# Designing a minibinder for a Halapricum ArsR family protein

The target is a putative transcriptional regulator of the ArsR family from Halapricum, possibly a single domain of it. The site spans helices and loops from both ends of its sequence and mixes nonpolar side chains with charged ones.

Target sequence: MREPIMDECLQLLADGRRRRVIRCLQAAGETTVEDLTVRLLADSPDNSREKIHAELHHTHLPKLQSYGIVEYDRDSGAVQYHAHDGLEQVMDSLPVQTIVPPVKAGNR

Starting binder, a helical protein of 83 residues: SNVKEFGLTARVAKRLYIPFATAPDIYYKTGDEKAAEKSLKKLLKKFPKKDAKGMVKFLEANNDGGEEYTTVLRIFKKVAKQL

The two are predicted to dock like this:
């Protein structure tokens, strides 16, 4: 497991989708890339399921895995969270609306 | 792992991070990039211009192609040029 330093935590959390992935994982401990795709699709009205899945598979999960924040099994789609104190401290310092999207006015 | 290479301390980068997180939220709620730009500009007036530009360079160096990351960077970069 490779742990990020503070500068890398800031970089990891600059992407709102990565913040939402981390929040989902904090709540569940483990999930699947398919479940994450569904959750992120709800927050991204201009995107397709395929586009969000590809972003998770090729960008977000591998990056989080390279720092030991997740373990991602590409074959099963399983994603396991490994809590990191520094990353969670930065998450806790952010306004809630930047982590958990509010109910959007569009699509209702 | 390189905010100091861009003239930032960790403390300044953490404080600048709030406007970075806020601007994408506005854009995703409204679809209105101009509203996100205006909000970000108001928030960034609290910081020296060199720090906002340093943060742009930090994010550029760490761009991993995520769609939201790329959107944030584009908006921030546009606003930083206007400061």
């Amino acid at each position: 497991m490779r742990e990020p330093i503070m500068d890398e935590c800031l970089q990891l959390l600059a992407d709102g989708r990565r913040r939402r992935v981390i929040r989902c994982l904090q709540a569940a401990g483990e999930t699947t890339v398919e479940d994450l795709t569904v959750r992120l699709l709800a927050d991204s009205p201009d995107n397709s399921r395929e586009k969000i899945h590809a972003e998770l598979h090729h960008t977000h999960l591998p990056k989080l895995q390279s720092y030991g924040i997740v373990e991602y099994d590409r074959d099963s789609g399983a994603v396991q969270y490994h809590a990191h104190d520094g990353l969670e401290q930065v998450m806790d310092s952010l306004p809630v609306q930047t982590i958990v999207p509010p109910v959007k006015a569009g699509n209702r | 792992s390189n905010v100091k290479e861009f003239g930032l301390t960790a403390r300044v980068a953490k404080r600048l991070y709030i406007p970075f997180a806020t601007a994408p939220d506005i854009y995703y709620k409204t679809g209105d990039e101009k509203a996100a730009e205006k909000s970000l500009k108001k928030l960034l007036k609290k910081f020296p211009k060199k720090d906002a530009k340093g943060m742009v360079k930090f994010l550029e160096a760490n761009n991993d192609g995520g769609e939201e990351y790329t959107t944030v960077l584009r908006i921030f970069k546009k606003v930083a040029k206007q400061l």

All structures and effects on binding described here are predicted by computation, and none has been measured. Each candidate is made from, and compared with, the template, meaning the best design so far.

## Helix 5 and the loop before it

Q: What does E to K at position 67, in binder helix 5, do?

A: The calculation disfavors it. Binder E67 forms salt bridges with target R17 and K51, so lysine may be repelled there. That is only an inference, since the candidate cannot be placed reliably on the target.

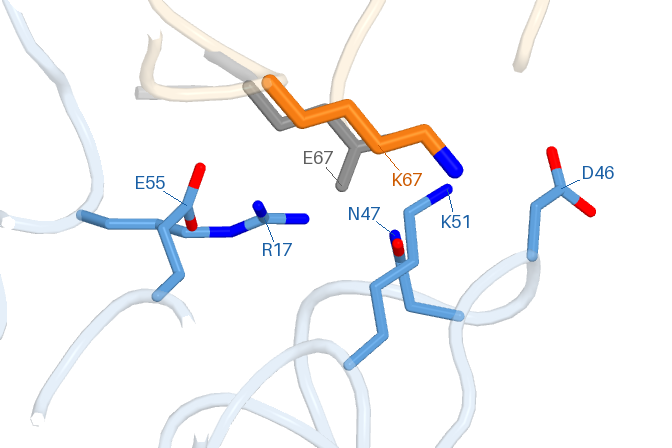
E to K at position 67, overlaid on the template pose, with the old side chain gray, the new one orange and target residues including R17 and K51 blue. Dashes in these pictures mark polar contacts in a single prediction; the text goes by what most predictions agree on, which may be fewer bonds.

Q: How does T to W at position 22 fare alongside D to L at position 64?

A: This pair is disfavored. Binder T22, in helix 2, only grazes target T98, while loop residue D64 pairs with target R18. Added bulk or lost charge could be responsible, but the new pose is too uncertain to tell.

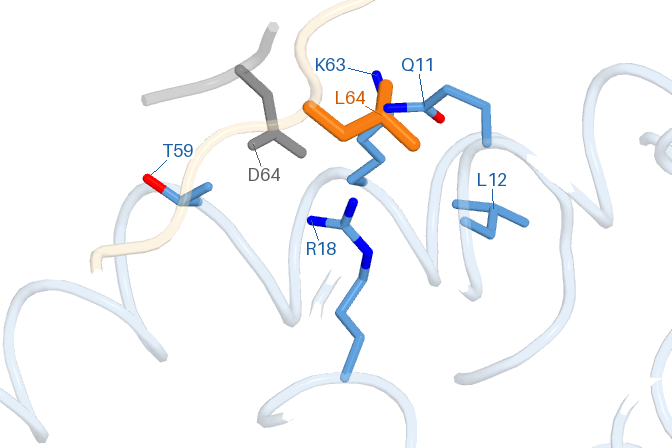
D to L at position 64, overlaid on the template pose near target R18, T59 and K63.

## Helix 2

Q: What follows from Y to L at position 17 with Y to H at position 28?

A: The calculation strongly favors this candidate, which becomes the template. Binder L17 keeps the tyrosine's packing against target L13, A14 and L94, but gives up hydrogen bonds to the target's backbone and R19. Binder position 28 goes from brushing target K104 to having no stable partner. Leucine may fit the nonpolar patch better, though neither replacement is tested alone.

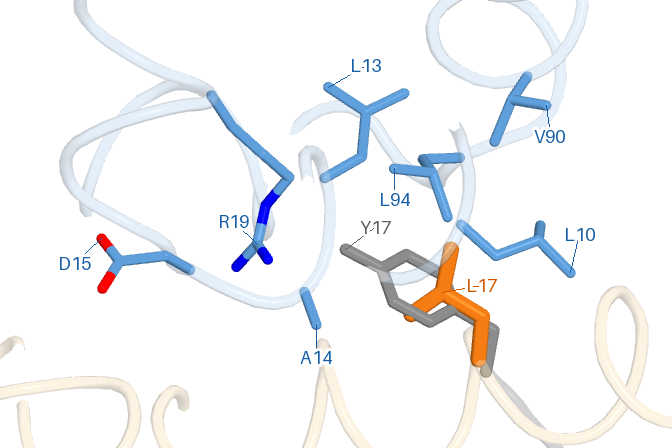
Y to L at position 17, among target L13, A14, R19 and L94.

## Helices 4 and 5 and their surroundings

Q: What is the effect of Y to V at position 69?

A: It is strongly disfavored. From helix 5, binder Y69 lies against target A14 and D15, whereas valine scarcely reaches D15. Binder F20 also loses contact with target A14. A short, branched side chain probably cannot cover this surface as a ring does.

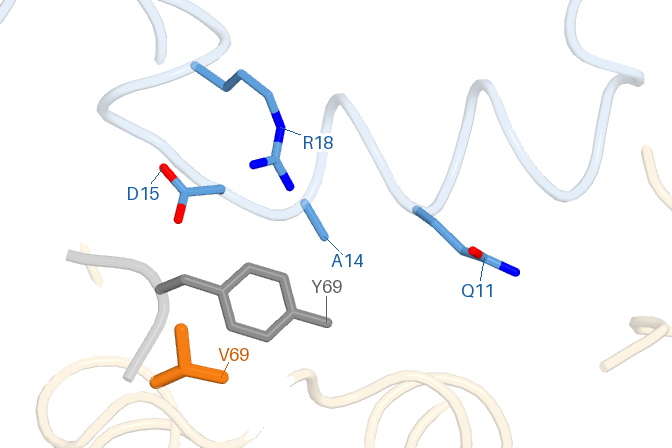
Y to V at position 69, beside target A14 and D15.

Q: How does E to Q at position 67 compare?

A: The calculation has no clear preference, so the template stays. Glutamine exchanges the salt bridges with target R17 and K51 for a hydrogen bond to R17, and keeps the packing there. A negative charge appears dispensable at this position.

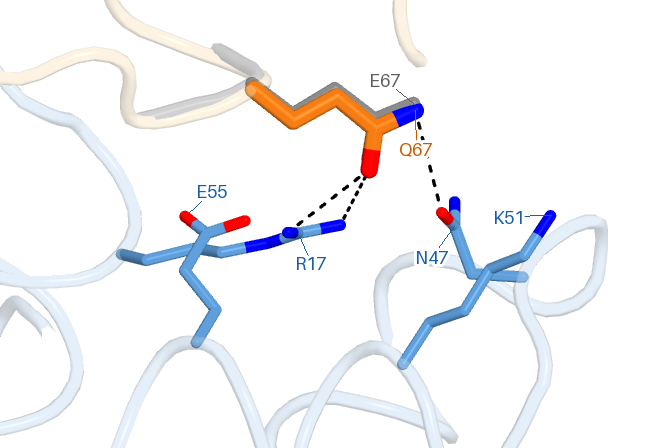
E to Q at position 67, near target R17, K51 and E55.

Q: What about N to D at position 2 with F to S at position 58?

A: Together they are strongly disfavored. In binder helix 4, the packing of F58 on target Q11 gives way to a serine hydrogen bond. In helix 1, position 2 loses its faint contact with target D7. The binder shifts, and its V3 lets go of target D7 too. The missing ring is a plausible cause, but is not isolated.

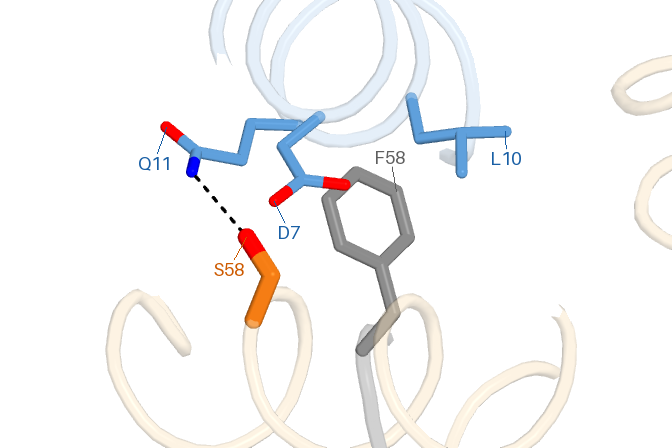
F to S at position 58, with target D7, L10 and Q11.

Q: What happens with D to Q at position 25 and E to N at position 67?

A: The calculation disfavors the combination. In helix 2, binder Q25 gains packing on target Q97 and T98 and a hydrogen bond to the Q97 backbone. Binder N67, however, holds none of the glutamate's contacts. Since glutamine is tolerated there, asparagine may be too short, although position 25 could also contribute.

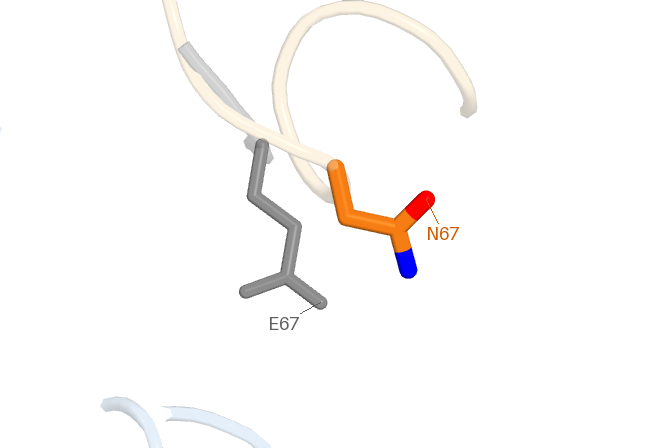
E to N at position 67, with the old binder overlaid on the new pose.

Q: Does E to Q at position 68 matter?

A: The result is essentially level, and the template keeps E68. That glutamate only skims target G16, R17 and S44. Glutamine rests against target R17 and hydrogen bonds to its backbone, yet brings no predicted advantage.

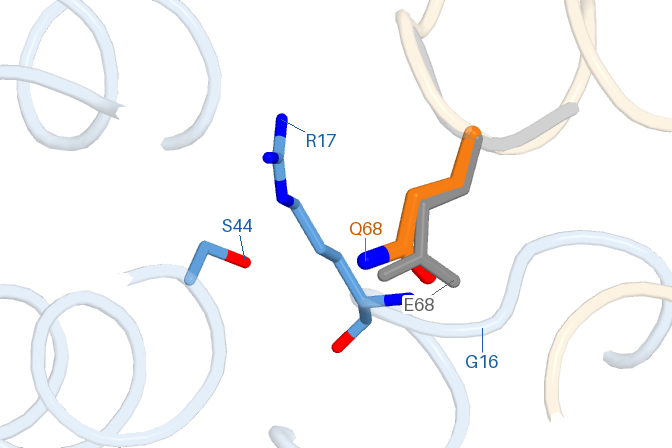
E to Q at position 68, near target G16, R17 and S44.

Q: How do L to R at position 43 and D to E at position 64 fare?

A: They are neither favored nor disfavored, and are not kept. Binder position 43, in helix 3, has no lasting target contact in either form. Binder E64 preserves the salt bridges to target R18 and K63, and remains near the like charge of target D15.

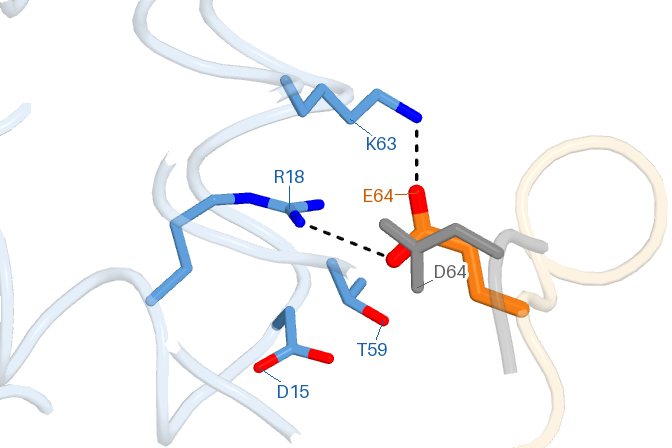
D to E at position 64, near target D15, R18 and K63.

Q: What comes of K to V at position 29 with F to S at position 58?

A: The calculation disfavors this by a wide margin. Binder V29, in helix 2, retains contact with target P102 and adds P101, but binder S58 loses the ring's packing on target Q11. Again the pose moves and binder V3 leaves target D7. Seeing this in both serine candidates suggests that F58 helps seat the binder.

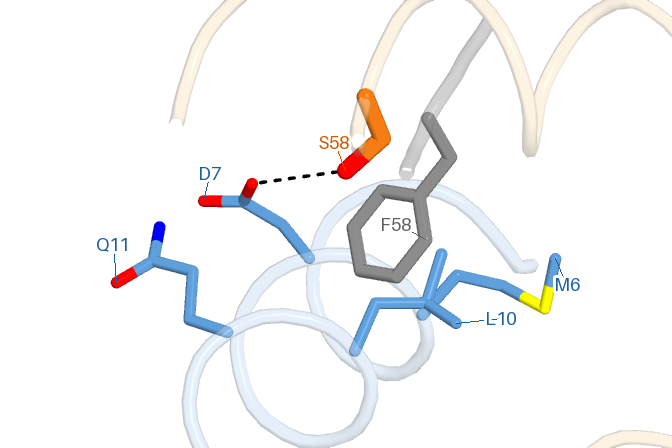
F to S at position 58, with target M6, D7, L10 and Q11.

## Helices 1 and 2

Q: What does A to W at position 21 do when paired with Y to K at position 69?

A: The candidate is disfavored. Where binder A21 touches target T98, tryptophan also reaches R19, L94 and P95 and hydrogen bonds to T98. Meanwhile, binder K69 loses the tyrosine's hold on target A14 and D15, and the pose shifts. Extra contacts in one place need not improve the whole design.

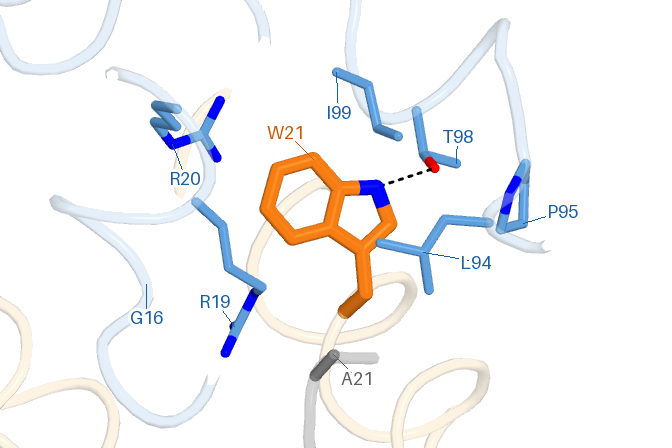
A to W at position 21, among target R19, L94, P95 and T98.

Q: How does N to I at position 2 fare with K to E at position 53?

A: The calculation favors the pair, and both enter the template. Binder N2 hardly meets target D7, whereas I2 packs against D7 and E8 and hydrogen bonds to D7 through its own backbone. Binder S1 gains a hydrogen bond there too, although binder E67 loses its salt bridge to target R17. Position 53, in helix 4, has no persistent target contact before or after, so isoleucine is the likelier contributor, without being tested alone.

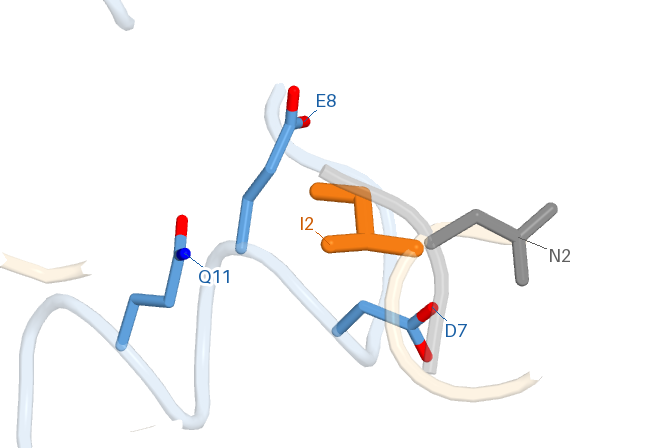
N to I at position 2, beside target D7, E8 and Q11.

Q: What is the effect of P to S at position 24?

A: Serine is favored and joins the template. Both residues only brush target R19, so direct contact does not explain the result. Removing proline may let helix 2 settle differently: binder H28 now packs against and hydrogen bonds to target R20, and binder A10 meets target M6. Some contacts lapse, including the salt bridge from binder D64 to target R18.

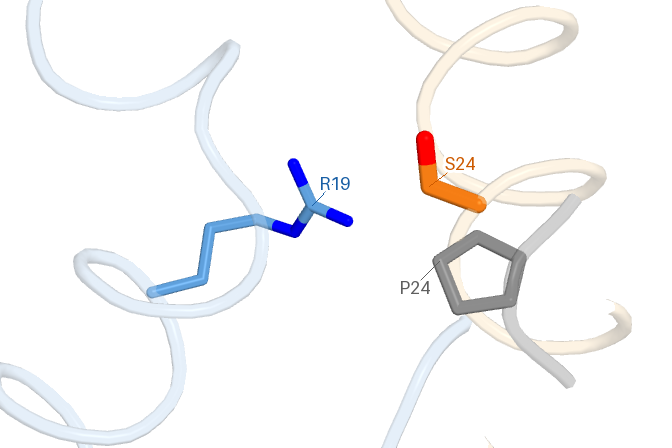
P to S at position 24, near target R19.

## Around target D7, Q11, A14 and R20

Q: What happens with N to K at position 62 and Y to F at position 69?

A: The calculation rates this about even, leaving the template unchanged. Binder K62, in helix 4, still packs against target Q11, now hydrogen bonding through its own backbone. Binder F69 keeps target A14 but loses D15, suggesting that the ring matters more than the hydroxyl.

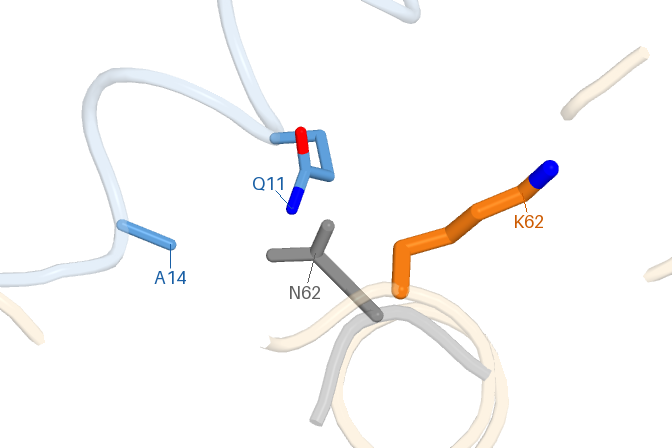
N to K at position 62, beside target Q11 and A14.

Q: And V to P at position 3 with L to R at position 43?

A: There is little difference, and neither is carried forward. Proline, which lacks a backbone NH, loses the valine's hydrogen bond and packing with target D7. Binder position 43 still has no stable partner. The contacts do not explain why these losses cost so little.

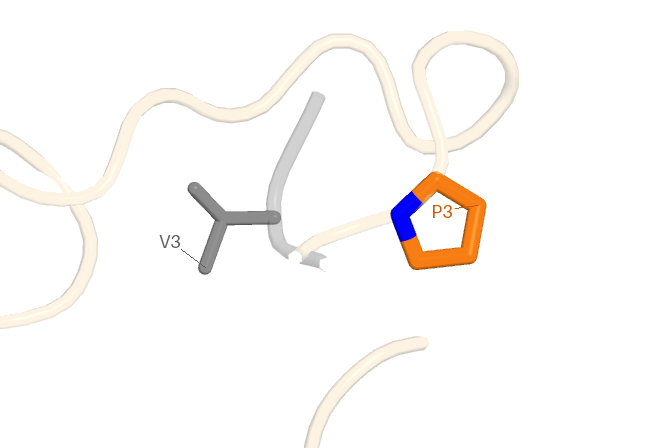
V to P at position 3, with the old binder overlaid on the new pose.

Q: What results from H to W at position 28 with Y to A at position 69?

A: The calculation disfavors them, so the template stands. Binder W28 lies against target R20 and D43 without the histidine's hydrogen bonds to them, while binder A69 gives up the packing on target A14 and D15. Either loss could matter.

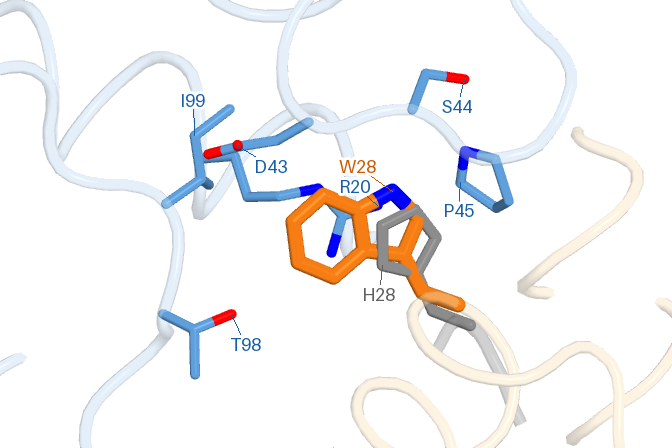
H to W at position 28, near target R20 and D43.

## The whole interface

The best design is strongly favored over the start and has a confidently predicted interface. It carries N to I at position 2, Y to L at position 17, P to S at position 24, Y to H at position 28 and K to E at position 53.

Final binder: SIVKEFGLTARVAKRLLIPFATASDIYHKTGDEKAAEKSLKKLLKKFPKKDAEGMVKFLEANNDGGEEYTTVLRIFKKVAKQL

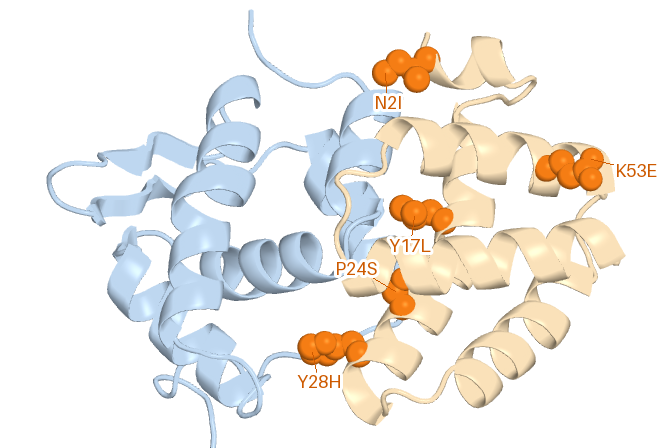
The final complex, with the target pale blue, the binder pale orange and side chains that differ from the start as orange spheres.

The predictions favor a binder with a nonpolar center: leucine at position 17 against target L10, A14 and L94, phenylalanine at 58 against target L10 and Q11, and an aromatic ring at 69 over target A14. Around it, they favor isoleucine at 2 beside target D7, serine over proline at 24, and histidine at 28 hydrogen bonding to target R20 and D43. Of these preferences, only those at 24 and 69 rest on single replacements.

Binder positions 67 and 68 each tolerate glutamine, and 64 accepts either acidic residue. The calculation argues against lysine at 67 and, more tentatively, asparagine at 67 or leucine at 64. Above all, it disfavors every candidate that gives up the ring at position 58 or 69, even when new contacts form elsewhere.